# Reading side-chain swaps in an antibody against a Lar family protein

The target is a Lar family restriction alleviation protein from Achromobacter. Its site spans strands and neighbouring loops, where acidic side chains lie among aromatic and polar ones.

Target sequence: MTMKLKPCPECGCPDEAYVDSNRHAEASWITCGYCDHQIQAKVDEETLTERWNALDRSNMPAFDPDA

The binder is an antibody Fv with a heavy chain (HC) and a light chain (LC), each numbered sequentially.

Starting design: VH: QVQLVQSGAEVKKPGSSVKVSCKASGGRLRGFVIGWVRQAPGQGLEWVGSVDRRKGTTNYARKFQGRVTITADKSSNIAYMELTSLRFEDTAVYYCARIRKRGPLDDDDRVQYYLDVWGQGTTVTVSS VL: QSALTQPPSASGSPGQSVTISCTGTYNDIGDSNSVSWYQQHAGKVPKLMIFEVNFHASGVPDRFSGSKSGNTASLTVSGLQAEDEADYYCSSYDDSTGTFVFGGGTKLTVL

Predicted structure:
């Protein structure tokens, strides 16, 4: 299943988040390519993507590409 | 699949300046930090510096303080390194590289930093 | 002059194991600063191989491994192959200054 990453909850950037993983660690990271906000866990990429998309965005700022 | 493509070779006289560019493709420079590393002929790798575009924090090696300016233009996706008051010993290949971080997996782990993507290098020759 | 000490050369025959050391201070390596290893073939750009124990960059064979004990990090290349002939650099990251420090490099020769 290919899930789209929701905007970064820290900076609001809509399209710079990405996921990667490492075979040695059996772990995944999701990073906002704009503000460097990151989550990580010893889970696969799909599971971590679900967690990223479930993050609280009620205080997410309006995205400011000049910040 | 980020790639870093650098500007072409430069031949400069002592006392002049050089400005090397590093263009990212396959990703945006807006969010990641570019560092600069140089390698004199037959020598090892030497850190030059970086700038965190978002915080404005500069991280220049002590020997380059006052002579180097590292910038990034988020609209063009290009980072720059300018070195002034060039000396013969500044002859080197200058690389740009992307600085990545990995947050800790366990409470006892530290944040890890590494240079994962490297540009092809720009040869700067300082000669009379 | 580098702050991290590597042997200037190392060698081994095909199929053997070679270990390259990287020694710094407590602040460079011993206090949990990140350590990474870069491979550079003659005339080519450096390539990230390993960062911290067990973390391989994409496409790096399992025969490359890293470790750290006290103020010394090590890169071990097992099952040595001709294409492993290159220069190898260790590096650490100093959180307090935001800078990378490199070792002087080790020329690995495959006999």
């Amino acid at each position: 299943m290919t899930m789209k990453l929701k905007p970064c909850p820290e900076c609001g950037c809509p399209d710079e988040a990405y996921v990667d993983s490492n075979r040695h660690a059996e772990a995944s990271w999701i990073t906002c390519g704009y503000c460097d906000h990151q989550i990580q866990a010893k889970v696969d990429e799909e599971t971590l993507t679900e967690r990223w998309n479930a993050l609280d965005r009620s205080n997410m700022p309006a995205f400011d590409p000049d910040a | 699949q980020v790639q870093l493509v650098q500007s072409g070779a430069e031949v400069k006289k002592p006392g002049s300046s050089v400005k090397v560019s590093c263009k990212a493709s396959g990703g945006r420079l807006r969010g990641f930090v570019i560092g600069w590393v140089r390698q004199a002929p037959g020598q090892g790798l030497e850190w030059v510096g970086s700038v965190d575009r978002r915080k404005g924090t500069t991280n220049y090696a002590r020997k380059f303080q006052g002579r180097v300016t590292i910038t990034a233009d988020k609209s063009s996706n290009i980072a720059y390194m300018e070195l002034t008051s060039l000396r013969f010993e500044d002859t080197a290949v200058y690389y740009c590289a992307r600085i990545r971080k990995r947050g800790p997996l366990d409470d006892d782990d530290r944040v890890q930093y590494y240079l994962d993507v490297w540009g092809q290098g720009t040869t700067v020759t300082v000669s009379s | 002059q580098s702050a991290l000490t590597q042997p200037p050369s190392a060698s081994g025959s095909p199929g053997q194991s070679v270990t390259i050391s990287c020694t710094g201070t407590y602040n460079d390596i011993g206090d949990s600063n990140s350590v990474s290893w870069y491979q550079q073939h003659a005339g080519k750009v450096p390539k990230l191989m390993i960062f911290e124990v067990n973390f391989h960059a994409s496409g790096v064979p399992d025969r490359f491994s890293g470790s750290k004990s006290g103020n010394t990090a090590s890169l071990t290349v097992s099952g040595l192959q001709a294409e492993d002939e290159a220069d190898y650099y260790c590096s650490s990251y100093d959180d307090s200054t935001g800078t990378f420090v490199f070792g002087g490099g080790t020329k690995l020769t495959v006999l």

All structures and binding effects here are computed, and none is a laboratory measurement. Each mutant is compared with the baseline, the best design up to that point.

## 1. LC N54T

What does threonine do at this CDR-L2 position?

Result: Computed binding goes down. LC Asn54 only grazes target His24, and the mutant cannot be placed reliably, so the contacts leave the loss unexplained.

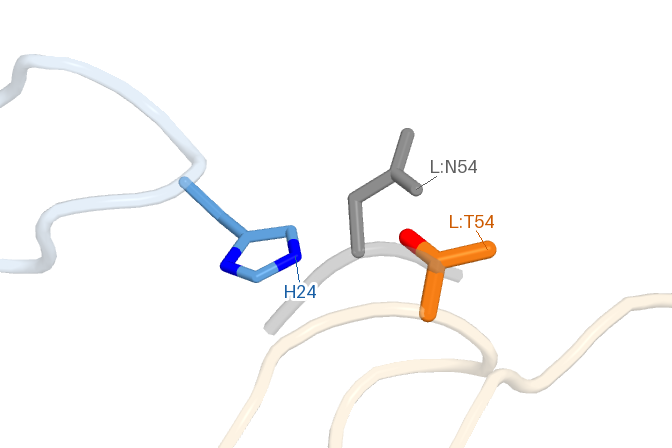
LC N54T near target His24, overlaid on the baseline pose, with the old side chain gray, the new one orange and the target blue. Dashes in these pictures mark polar contacts in a single prediction; the text goes by what most predictions agree on, which may be fewer bonds.

## 2. HC R28G/R100P

What if two loop arginines become glycine and proline?

Result: The pair lowers computed binding. In the baseline, HC Arg28 rests against target Glu16, while HC Arg100 hydrogen-bonds to target Tyr18 and forms a salt bridge with Asp20. No dependable pose emerges, and neither swap can be blamed alone.

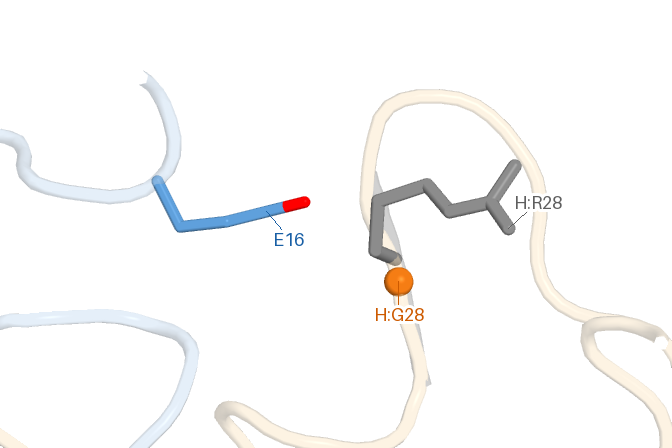
HC R28G beside target Glu16, overlaid on the baseline pose.

## 3. HC P104L

How does leucine fare in place of this CDR-H3 proline?

Result: Computed binding falls. The backbone of HC Pro104 hydrogen-bonds to target Gln40. The mutant's placement is uncertain, but leucine may favor a different loop shape.

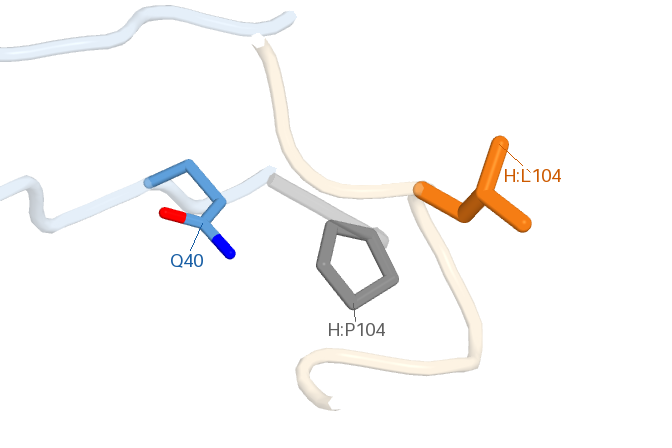
HC P104L near target Gln40, overlaid on the baseline pose.

## 4. HC R53V/L105W

What follows from shrinking one side chain and enlarging another?

Result: Computed binding goes down. HC Arg53 in CDR-H2 merely brushes target Tyr34, whereas HC Leu105 in CDR-H3 nestles against target Ala27, Trp29, Gln40, Ala41 and Lys42. Tryptophan might crowd that patch, though the swaps are not separated and the mutant has no trustworthy pose.

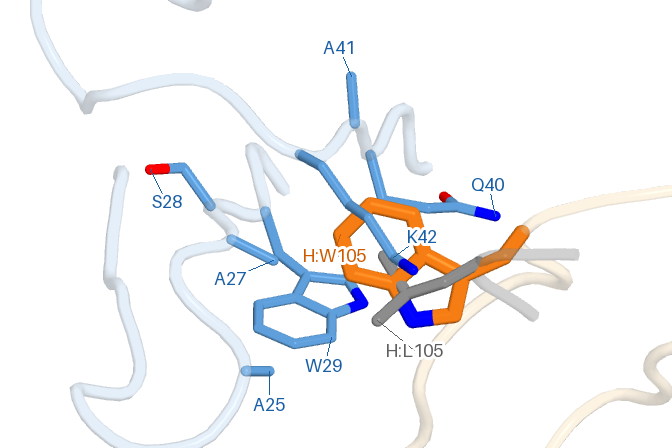
HC L105W among target Ala27, Trp29, Gln40 and Lys42, overlaid on the baseline pose.

## 5. HC R102Q

What happens when this CDR-H3 arginine becomes neutral glutamine?

Result: Computed binding holds about level, and the baseline stays. Glutamine gives up the salt bridge to target Asp20 but still lies against Trp29. The charge may be dispensable here because HC Arg100 also pairs with that aspartate.

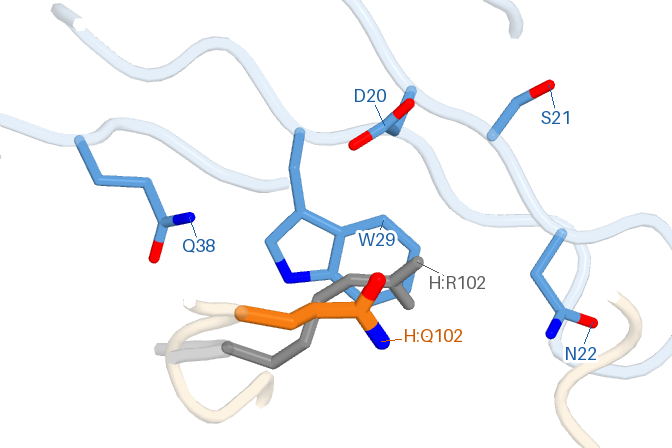
HC R102Q with target Asp20 and Trp29.

## 6. LC F55A

What does removing an aromatic ring from CDR-L2 do?

Result: Computed binding goes up, making this the baseline. LC Phe55 touches target Ala25, while alanine meets Asn22 instead. HC Arg28 gains a salt bridge to target Asp15, HC Arg100 loses its bridge to target Asp20, and LC His56 leaves target Asn22 and His24. The smaller side chain probably lets the Fv settle differently.

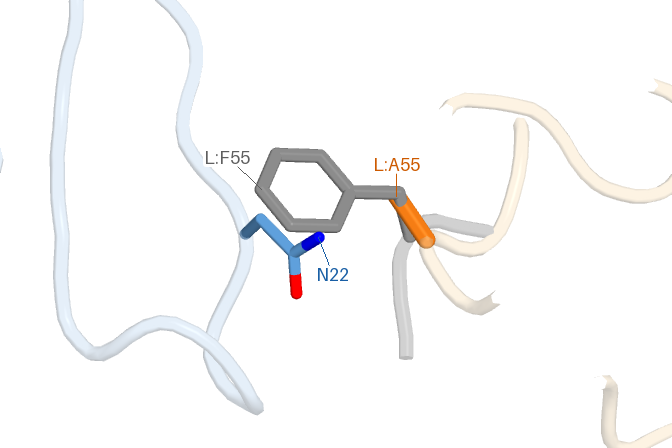
LC F55A beside target Asn22, with the earlier binder overlaid on the new pose.

## 7. HC R100F

How does phenylalanine fare opposite a target tyrosine?

Result: The swap reduces computed binding. HC Arg100, in CDR-H3, both leans on target Tyr18 and hydrogen-bonds to it. The rigid ring may fit poorly, although the mutant's pose is too uncertain to tell.

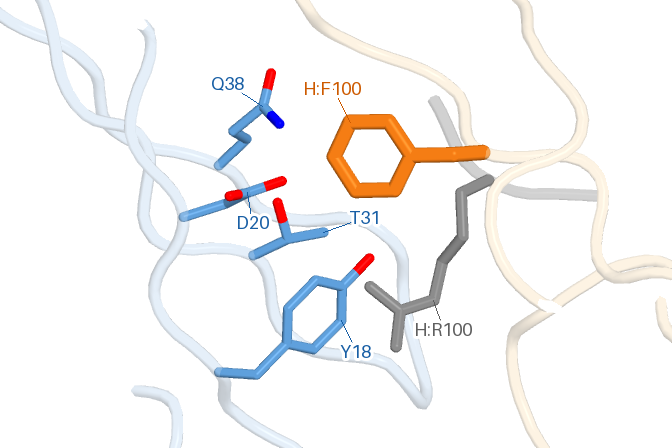
HC R100F with target Tyr18 and Asp20.

## 8. HC G31T

What if this CDR-H1 glycine acquires a side chain?

Result: Computed binding drops. Glycine skims target Gly33 and Tyr34, whereas threonine presses against both and hydrogen-bonds to Glu16. However, CDR-H3 loses contacts with target Asp36, Gln40 and Ala27, suggesting that the local gain costs fit elsewhere.

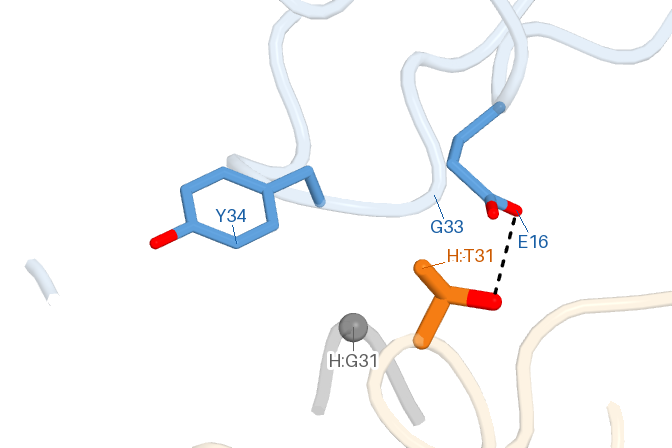
HC G31T with target Glu16, Gly33 and Tyr34.

## 9. HC R100L

What does leucine do opposite target Tyr18?

Result: Computed binding rises, and the swap is kept. Leucine retains packing against target Tyr18 without the hydrogen bond. HC Arg30 gains contacts with target Asp15, Glu16 and Phe63, though contacts elsewhere with target Ser21 and Trp29 lapse. Given the phenylalanine outcome, shape seems to matter more than hydrophobicity alone.

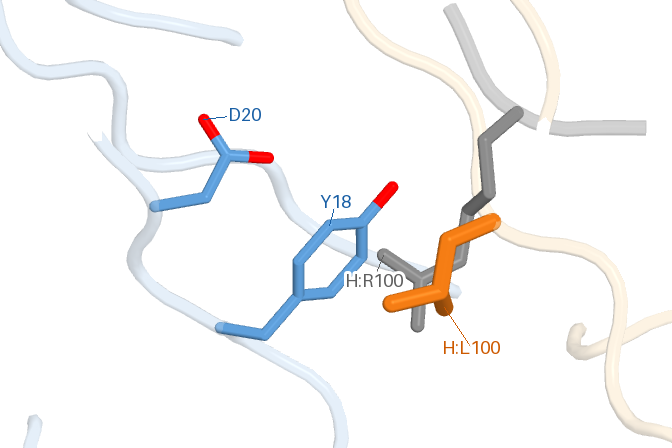
HC R100L with target Tyr18 and Asp20.

## 10. HC R102Y

How does tyrosine compare with arginine beside target Trp29?

Result: Computed binding goes down sharply. HC Arg102 lies against target Trp29 and forms a salt bridge with Asp20. Tyrosine cannot supply that charge, and the mutant finds no convincing placement.

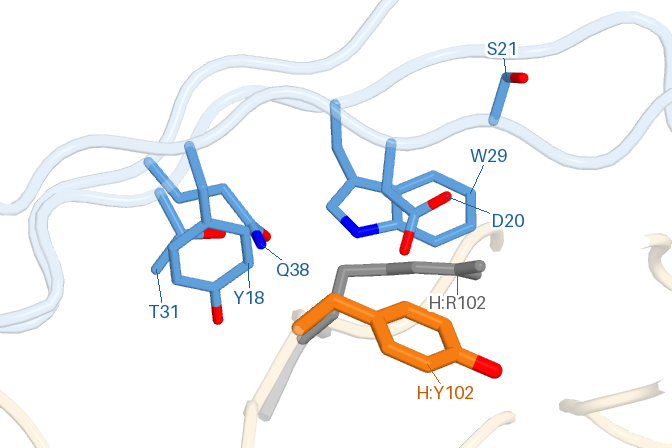
HC R102Y with target Tyr18, Asp20 and Trp29.

## 11. HC R102M

What about flexible methionine at this position?

Result: Again computed binding falls steeply, with no reliable pose. Methionine could plausibly cover target Trp29 but cannot pair with Asp20. The earlier tolerance of glutamine may reflect its polarity, or the presence of HC Arg100 in that baseline.

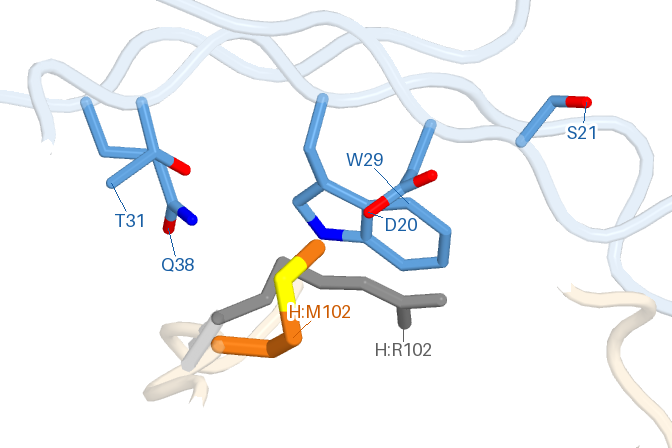
HC R102M with target Asp20 and Trp29.

## 12. HC F32R/R102Y

What if arginine enters CDR-H1 as tyrosine enters CDR-H3?

Result: There is a large drop in computed binding. HC Phe32 sits against target Glu16, Tyr18 and Gly33, while its replacement touches Tyr34 and bridges to Asp36. HC Tyr102 keeps target Trp29 but loses Asp20, and HC Arg30 loses its bridge to target Asp15. R102Y is already very costly alone, so the effect of F32R is unclear.

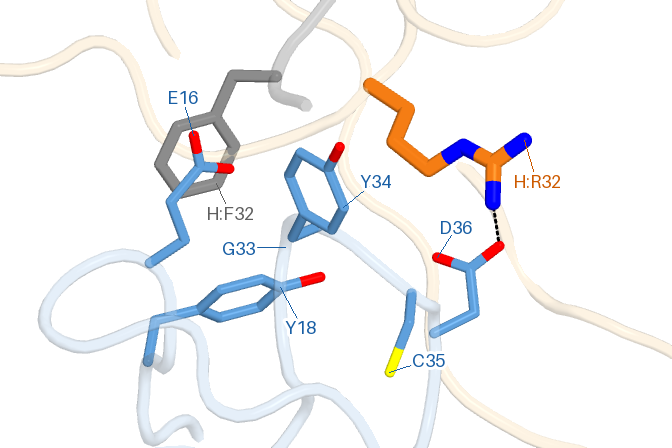
HC F32R with target Glu16, Tyr18, Tyr34 and Asp36.

## 13. HC L29N/LC F51Y

What does adding polarity to both chains do?

Result: Computed binding declines. HC position 29 trades faint contact with target Glu16 for packing against Tyr18, and LC position 51 shifts from target Asp20 to Trp29. HC Arg54 gains a bridge to target Asp36, but CDR-H1 loses contacts with target Asp15, Glu16 and Phe63. Those losses may dominate, and either swap could be responsible.

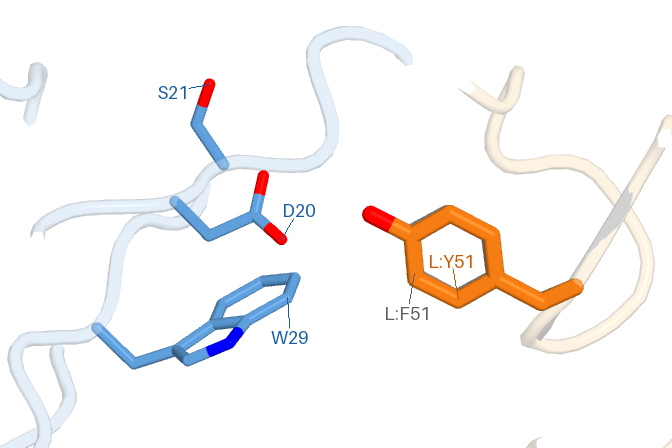
LC F51Y near target Asp20 and Trp29, with the earlier binder overlaid on the new pose.

## 14. HC G103R/P104G

What happens when glycine-proline in CDR-H3 becomes arginine-glycine?

Result: Computed binding goes up, and both swaps join the baseline. Backbone hydrogen bonds to target Trp29, Gln38 and Gln40 persist, and the arginine adds packing against Gln38. HC Asp106 gains a backbone hydrogen bond to target Gln40, while HC Lys101 and Leu105 lose some packing. The credit belongs to the pair.

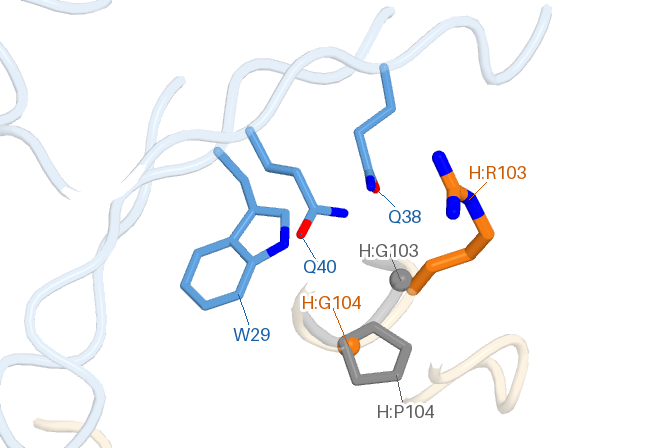
HC G103R/P104G with target Trp29, Gln38 and Gln40.

## 15. HC R103L

How does leucine compare with the newly placed arginine?

Result: It sends computed binding far down. Leucine preserves the backbone bonds to target Trp29 and Gln38 and the packing against Gln38, but HC Asp106 loses its bond to target Gln40. That modest change hardly explains so large a fall.

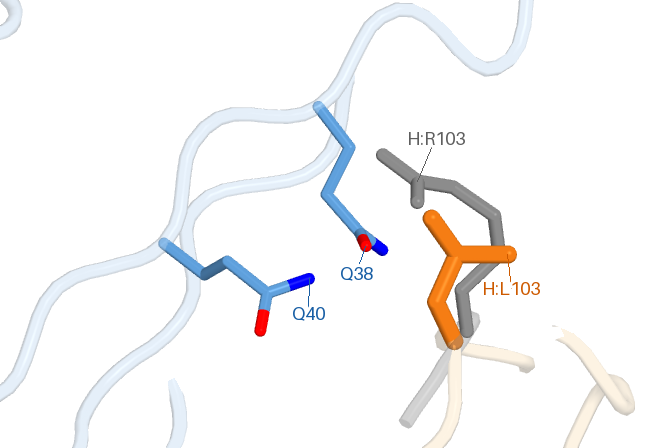
HC R103L with target Gln38 and Gln40.

## 16. HC Y114R

What does arginine do in place of this CDR-H3 tyrosine?

Result: Computed binding increases, and the mutant becomes the baseline. Tyrosine's hydrogen bond to target Asp20 gives way to a salt bridge. With no other contacts changing, charge pairing is the likely reason.

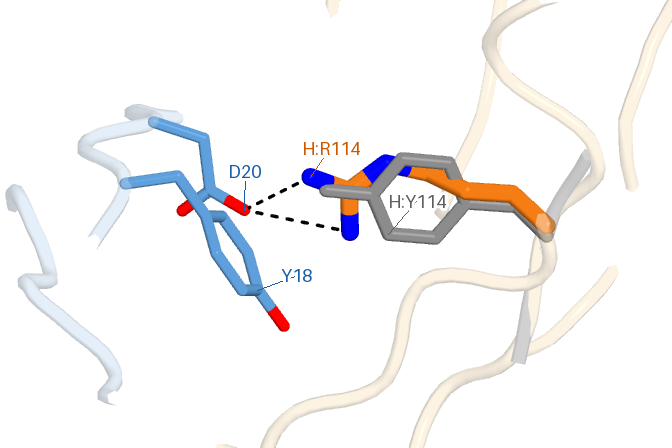
HC Y114R with target Tyr18 and Asp20.

## 17. LC F51L

What if this framework phenylalanine becomes leucine?

Result: Computed binding goes down. The ring of LC Phe51 rests on target Asp20, which leucine scarcely reaches. Lost packing is a plausible cause.

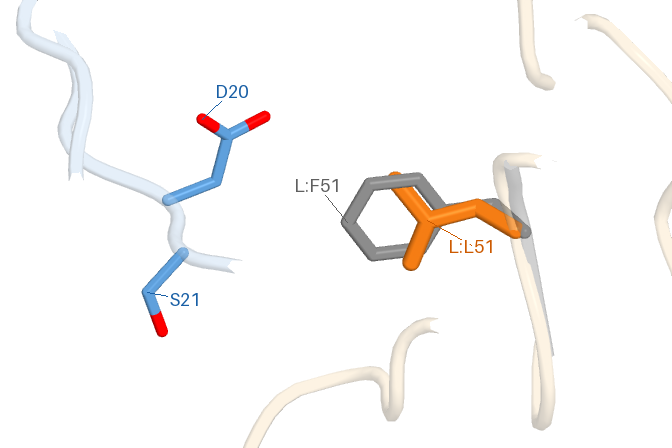
LC F51L with target Asp20 and Ser21.

## What the predictions favor

The best design carries HC R100L/G103R/P104G/Y114R and LC F55A. Its computed binding is far above that of the start, with moderate confidence in the modelled interface.

Final design: VH: QVQLVQSGAEVKKPGSSVKVSCKASGGRLRGFVIGWVRQAPGQGLEWVGSVDRRKGTTNYARKFQGRVTITADKSSNIAYMELTSLRFEDTAVYYCARILKRRGLDDDDRVQYRLDVWGQGTTVTVSS VL: QSALTQPPSASGSPGQSVTISCTGTYNDIGDSNSVSWYQQHAGKVPKLMIFEVNAHASGVPDRFSGSKSGNTASLTVSGLQAEDEADYYCSSYDDSTGTFVFGGGTKLTVL

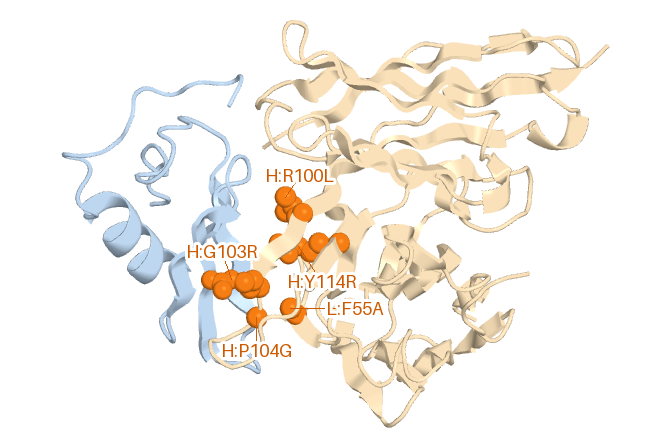
The final complex, with the target pale blue, the binder pale orange and side chains that differ from the start as orange spheres.

The predictions favor positive side chains facing the target's aspartates: HC Arg102 and Arg114 at Asp20, HC Arg30 at Asp15, and HC Lys101 at Asp36. LC Asp62 supplies the opposite charge for target Arg23.

For packing, they favor leucine at HC 100 against target Tyr18 and at HC 105 against target Ala27 and Trp29. Phenylalanine stays at HC 32 and LC 51, while LC Asn54 and the small Ala55 sit beside target Asn22. HC Arg103 and Gly104 are favored together, with the arginine's backbone bonding to target Trp29 and Gln38.

The swaps to avoid, by these predictions, are phenylalanine at HC 100, tyrosine or methionine at HC 102, leucine at HC 103, HC 104 or LC 51, and threonine at HC 31 or LC 54. A new local contact appears to help only when the rest of the interface still fits.